# Shaping a minibinder against the potassium binding protein Kbp

The starting design is a helical minibinder of 75 residues that lays its second and third helices against the strands of its target, Kbp. Every structure and outcome here comes from prediction, and none has been measured.

Target sequence: MGLFDFVGNAGKKLFGGGRIDENAVADHLLSLGLNVRALSVIAHQDKKMVSLVGKVDSLEDKEKLIVAAGNISGVEQVDDRLRLAVEEEANTTAPAKPASVDQADQTEEPPAEEAPDSEFYTVQSGDTLGAIAKRFYSDAGKYPIIFEANRPMLEDPNEIYPGQVLRIPVQD

Starting binder: PHFNSVQEAMAYHYRVVKREMALQTVTKRTVERRMGATADQIKDPEDRELFLDFMAEILMMVMDFKERMARLRNQ

Binder helix 3 rests Met55, Ala56, Leu59, Met60 and Met63 on a patch around the target's Ser40, Ile42 and Val53, with salt bridges alongside. Helix 2 adds mostly polar contacts. All replacements are in the binder, and each variant is made from and compared with the running best, initially this design.

## The polar rim and the central patch

Q: Binder Glu32 hydrogen-bonds to target Ser40, and binder Asp53 forms a salt bridge with target Arg81. What do E32Q and D53E do?

A: The pair is predicted to be tolerated, with no clear gain, so the running best stays. In a shifted pose, Gln32 keeps the Ser40 bond and adds one to the backbone of target Val41, while Glu53 only grazes Arg81. Gains and losses may cancel.

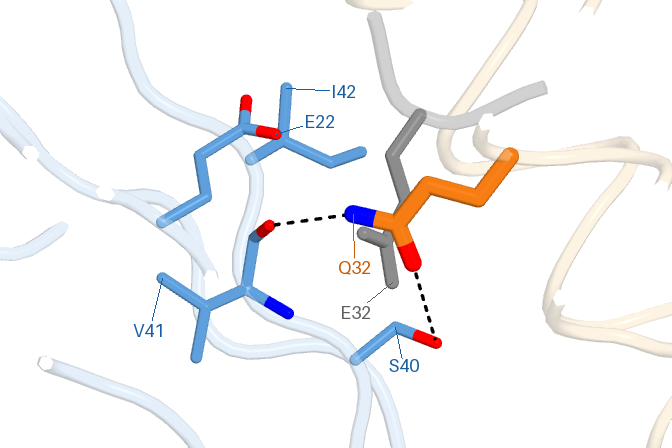
E32Q, with the old side chain gray, the new one orange, and target Glu22, Ser40, Val41 and Ile42 blue. Throughout, dashed lines are the polar contacts of just the one model drawn; some don't hold up in repeat predictions, and the text doesn't count them.

Q: Binder Glu57 pairs with target Arg83, and binder Leu59 sits on target Ser40, Ile42 and Val53. How do E57R and L59F fare?

A: The predicted effect is strongly negative. No reliable binding arrangement emerges. Facing arginine with arginine could cause repulsion, and the ring could disturb the central fit.

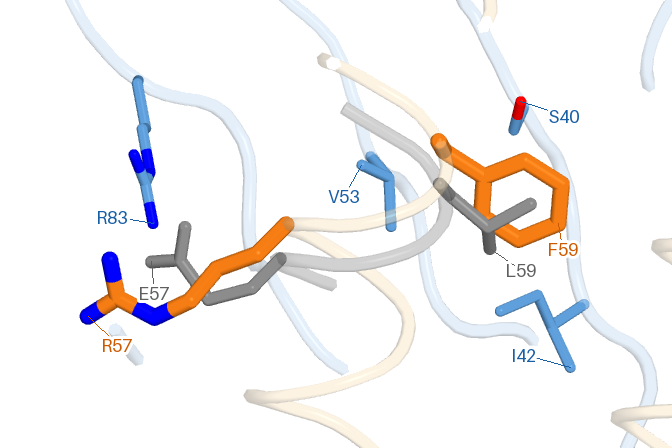
L59F and E57R near target Ser40, Ile42, Val53 and Arg83.

Q: On binder helix 2, Ala39 brushes target His44, and Asp40 lies near the similarly charged target Asp46. What follows from A39G with D40L?

A: This variant scores far below the running best and cannot be placed on the target with confidence. Glycine may loosen the helix, outweighing any relief of charge repulsion.

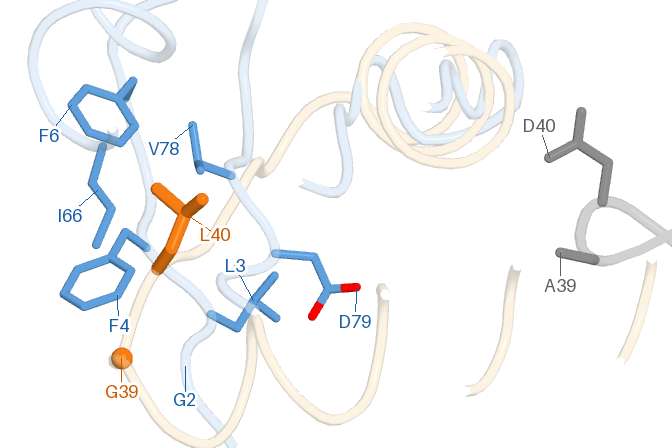
D40L and A39G laid onto the earlier pose, with target residues including Phe4, Phe6, Ile66 and Val78.

Q: Binder Glu32 contacts target Ser40 and Ile42, while binder Ala56 nestles against target Val53 and Arg81. What about E32Y with A56S?

A: A much weaker binder is expected. The pose shifts, Tyr32 leans on target Glu22 and Ser40 and bonds to the Leu39 backbone, and Ser56 keeps only Val53. Binder Met55 and Met60 both lose packing, suggesting that helix 3 is less well seated.

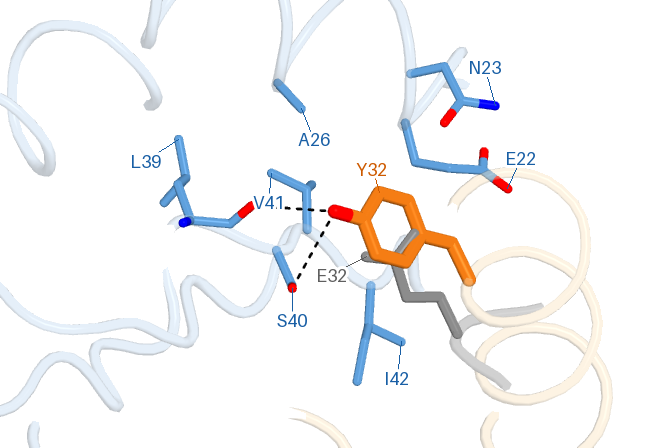
E32Y among target Glu22, Leu39, Ser40 and Ile42.

Q: E32M replaces the same partner of target Ser40, and K43Q changes a binder loop residue that just reaches target Asp46. What happens?

A: The predicted effect is negative. Met32 lies against target Ser40, Val41 and Ile42 without the hydrogen bond, and Gln43 has no lasting contact. Binder Met55 and Leu59 both leave Ile42, so nonpolar contact at the rim may come at the centre's expense.

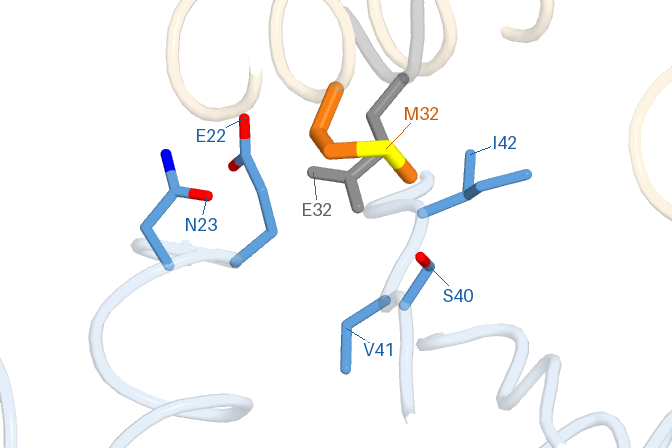
E32M beside target Ser40, Val41 and Ile42.

Q: Binder Ala39 is at the fringe of target His44, and binder Met63 spans target Ala38, Leu39, Ser40 and Val53. How does A39L with M63I compare?

A: It scores below the running best. The new leucine only skims target Ile42 and Ala43, and Ile63 touches target Ala38 and Lys55. A shorter, branched side chain probably cannot follow the strands as methionine does.

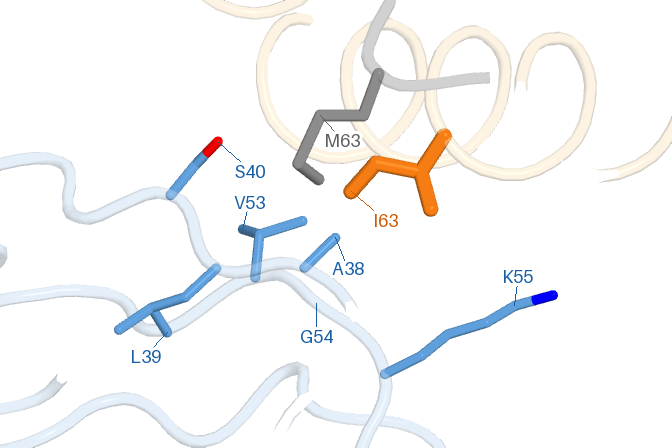
M63I with target Ala38, Leu39, Ser40, Val53 and Lys55.

Q: Binder Asp40 neighbours target Asp46, and binder Ala56 faces target Val53 and Arg81. What comes of D40E and A56E?

A: Together they are predicted to be severely damaging. The binder adopts a different pose, where Glu40 pairs with target Arg19 and Glu56 bonds to target His44, Ser51 and Arg81. These bonds may not repay the cost of putting a charge against target Ile42 and Val53, close to the acidic Asp79.

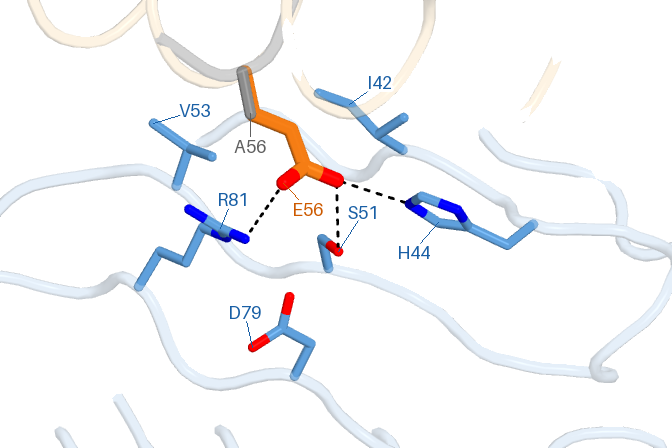
A56E, with the old binder laid onto the new pose, amid target Ile42, His44, Ser51, Val53, Asp79 and Arg81.

Q: Binder Arg29 hydrogen-bonds to target Asn23, while binder Ala39 hardly meets target His44. What is the effect of R29P and A39F?

A: The predicted effect is sharply negative, and the binder's position becomes uncertain. Proline lacks the backbone NH that a helix uses for hydrogen bonding and may distort helix 2, though the bulky phenylalanine could also contribute.

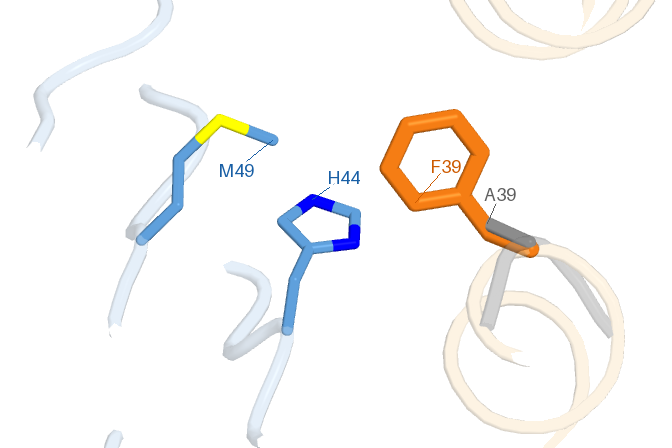
A39F laid onto the earlier pose, near target His44 and Met49.

## Helix 3 and its charged neighbours

Q: Binder Glu49 forms a salt bridge with target Arg81, and binder Met60 covers target Val53, Gly54 and Lys55. Where do E49K and M60V lead?

A: The variant is expected to be a far weaker binder. With no dependable pose to inspect, plausible causes are the reversed charge near Arg81 and valine's shorter reach.

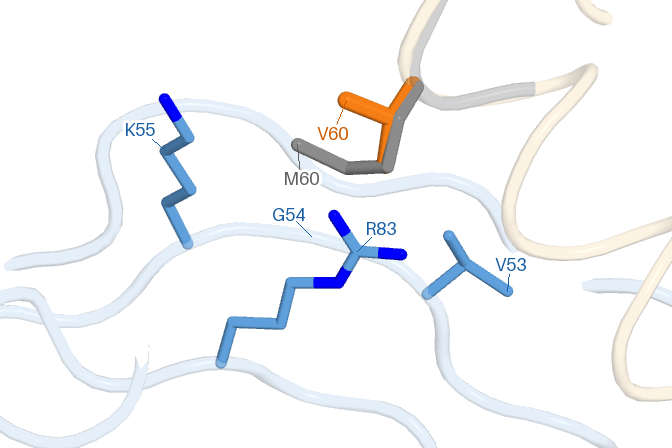
M60V laid onto the earlier pose, with target Val53, Gly54, Lys55 and Arg83.

Q: Binder Arg48 bonds to target His44 and Asp46 and lies along Lys47. What if R48K joins M60S, which replaces the methionine over target Val53?

A: The combination scores far below the running best. In a shifted pose, Lys48 has no stable partner and Ser60 scarcely reaches target Val53 and Arg83. Keeping the charge does not preserve arginine's contacts, and serine is probably too small to cover the patch.

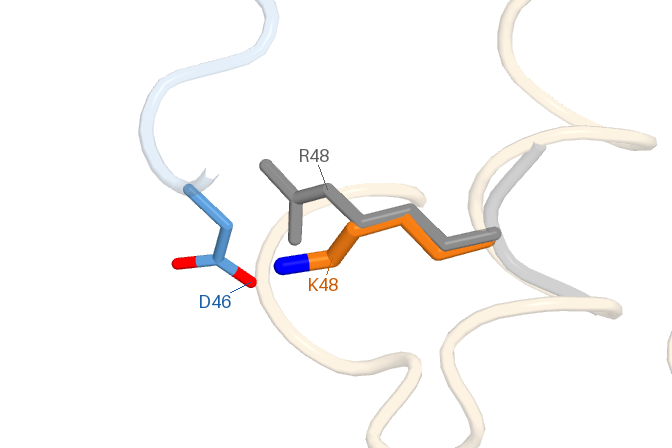
R48K and target Asp46, with the old binder laid onto the new pose.

Q: Binder Arg33 pairs with target Glu22, and binder Arg48 pairs with target Asp46 beside the positive Lys47. How do R33M and R48E fare?

A: They are predicted to be tolerated, scoring about level, and are not carried forward. Met33 loses its salt bridge, but Glu48 finds one with Lys47. Because this target segment offers both charges, it can apparently accommodate either sign.

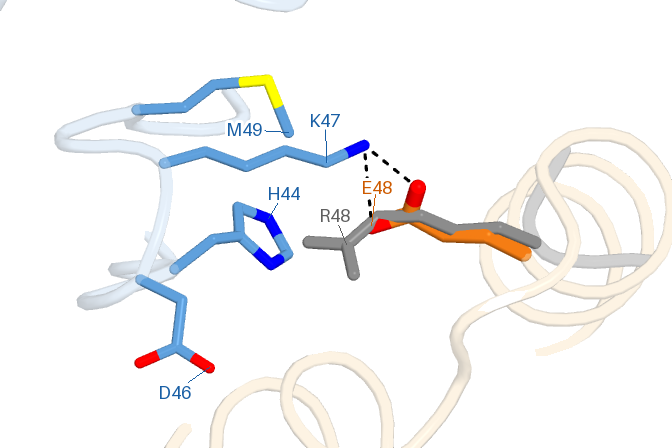
R48E near target His44, Asp46, Lys47 and Met49.

## Around target Ile42 and His44

Q: Binder Leu59 lies on target Ser40, Ile42 and Val53, and binder Ala39 grazes target His44. What do A39G and L59Y do?

A: The predicted effect is strongly negative, with no trustworthy placement of the binder. Tyrosine may be too large for this site, but A39G also appeared in an earlier steep loss, so the cause remains open.

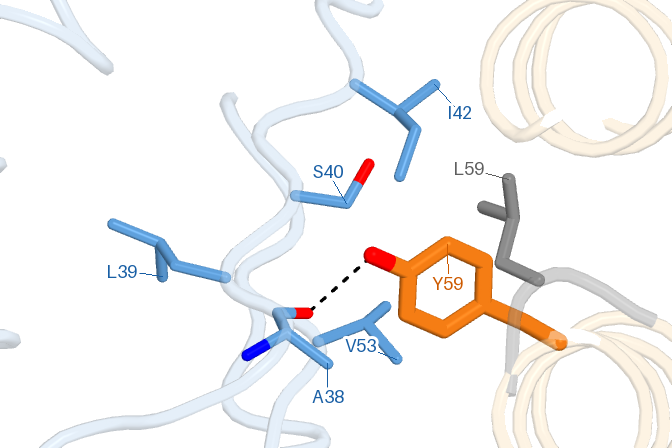
L59Y with target Ala38, Leu39, Ser40, Ile42 and Val53.

Q: Binder Met10, in helix 1, has no regular target contact, while binder Met55 touches target Ile42. What results from M10Y and M55Y?

A: The pair is predicted to be advantageous and becomes the running best. Tyr10 stays out of the interface and Tyr55 remains on Ile42. The pose shifts, bringing binder Glu49 to target His44 and Lys47 while helix 2 sheds some packing. The ring at 55 may favor this seating, although Tyr10 could act through the binder's own fold.

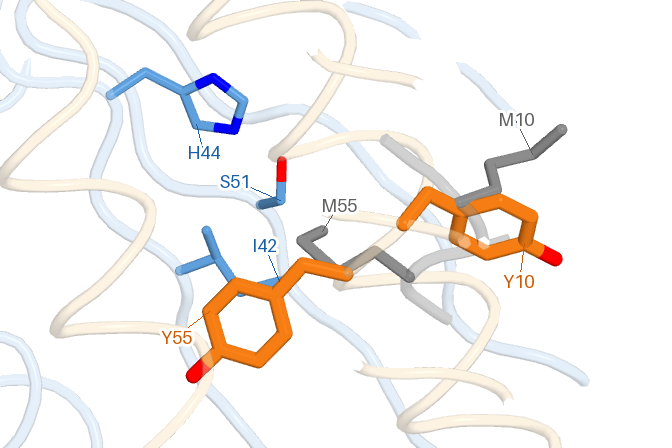
M55Y and M10Y, with target Ile42, His44 and Ser51.

Q: Binder Lys28 hydrogen-bonds to the backbone of target Leu39, and binder Leu52 now rests on target Ile42 and His44. What about K28L with L52F?

A: A stronger binder is expected, and both replacements join M10Y and M55Y in the running best. Leu28 gives up the bond and only brushes target Ser40. Phe52 keeps both partners, perhaps covering them more fully with its flat ring. Binder Leu59 also regains Ser40.

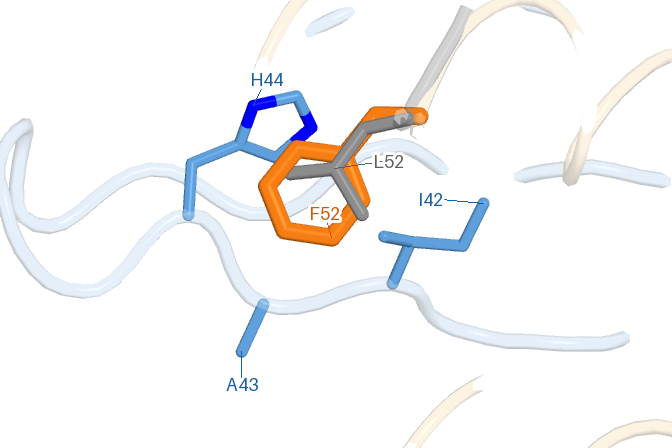
L52F against target Ile42, Ala43 and His44.

Q: Binder Glu49 now bonds to target His44 and Lys47, and binder Tyr55 leans on target Ile42. How does E49R with Y55F compare?

A: It scores far below the running best. Arg49 holds no steady contact, whereas Phe55 still meets Ile42. Charge reversal beside Lys47 is the likelier cause, echoing the E49K variant, though the missing hydroxyl may matter too.

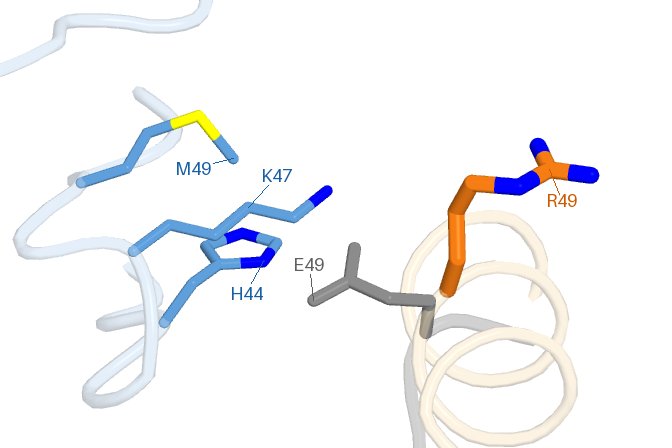
E49R near target His44, Lys47 and Met49.

## Across the target's strands

Q: Binder Tyr55 contacts target Ile42, and binder Glu67 forms salt bridges with target Arg37 and Lys55, near Glu88. What follows from Y55W and E67T?

A: The pair is predicted to be highly damaging. Trp55 stays on Ile42, but Thr67 makes only a hydrogen bond to target Lys55. The lost salt bridges offer a likely explanation, with tryptophan's bulk another possibility.

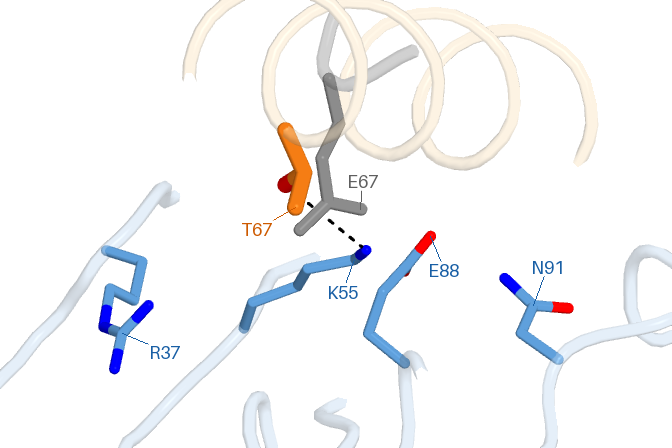
E67T with target Arg37, Lys55, Glu88 and Asn91.

Q: Binder Glu32 hydrogen-bonds to target Ser40, and binder Leu59 touches target Ser40 and Ile42. What do E32Q and L59F do here?

A: This variant is expected to be a much weaker binder. Gln32 keeps its bond, while Phe59 leaves Ile42 and spreads over target Ala38, Leu39, Ser40 and Val53. Binder Met63 loses target Leu39, and binder Ala56 loses target Arg81. The ring may crowd its neighbours, which fits the steep losses of every variant with an aromatic at 59.

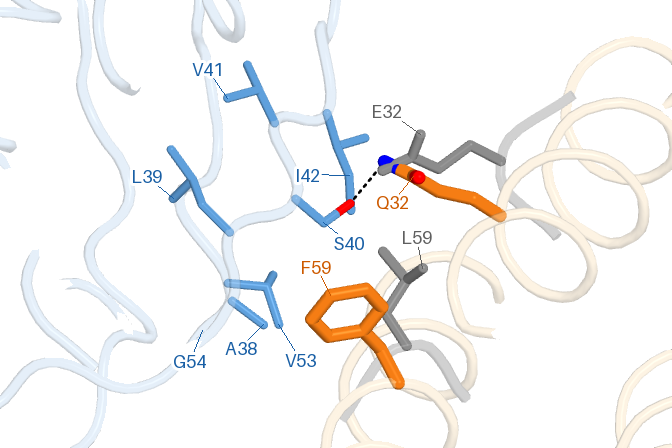
L59F and E32Q among target Ala38, Leu39, Ser40, Ile42 and Val53.

Q: Binder Phe52 covers target Ile42 and His44. What happens when F52L accompanies E32Q, at the binder's hydrogen bond to target Ser40?

A: The predicted effect is negative. Leu52 keeps the same partners, but Gln32 loses its bond and binder Leu59 slips off Ser40. Since E32Q was tolerated in an earlier pairing, this suggests that phenylalanine helps at 52, without isolating it.

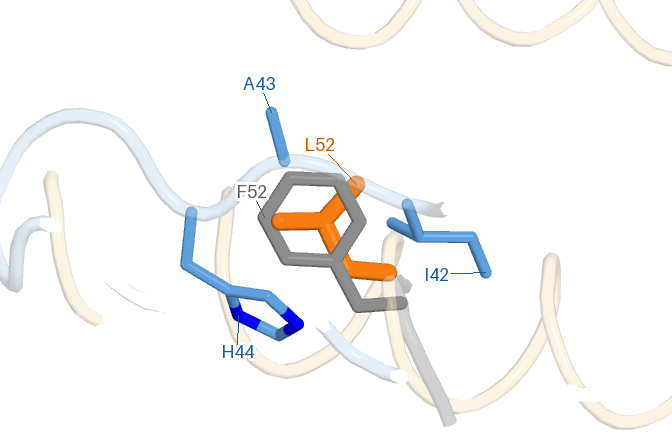
F52L beside target Ile42, Ala43 and His44.

## The whole interface

The best design overall carries M10Y, K28L, L52F and M55Y. It scores above the start, and its interface is predicted with confidence.

Final binder: PHFNSVQEAYAYHYRVVKREMALQTVTLRTVERRMGATADQIKDPEDRELFFDFYAEILMMVMDFKERMARLRNQ

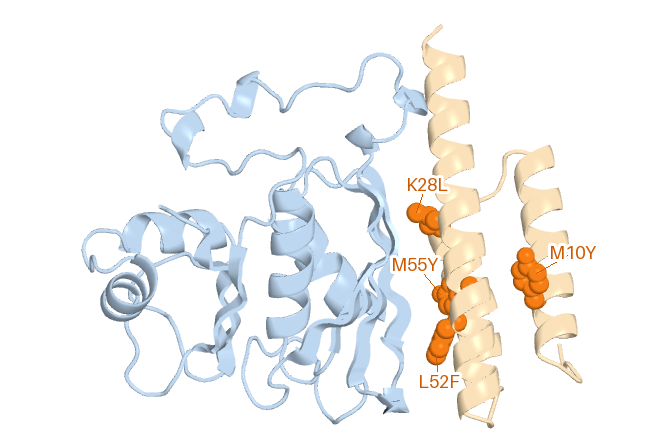
The final complex, with the target pale blue, the binder pale orange and side chains that differ from the start as orange spheres.

Replacements always came in pairs, so preferences at single positions are inferences. The predictions favor a largely nonpolar face on binder helix 3: Phe52 and Tyr55 over target Ile42, a small alanine at 56, leucine at 59, and long, flexible methionines at 60 and 63.

Around that face, they favor complementary charges. Binder Glu49 pairs with target Lys47, binder Asp53 with target Arg81, binder Asp64 with target Lys55, and binder Glu67 with target Arg37 and Lys55. Binder position 48 appears to accept arginine or glutamate. On helix 2, Glu32 bonds to target Ser40 and Asp40 pairs with target Arg19.

The predictions disfavor binders with a ring at 59, a positive charge at 49, a polar residue at 56, shorter side chains at 60, 63 or 67, methionine or tyrosine at 32, or glycine or proline at the helix 2 sites tried.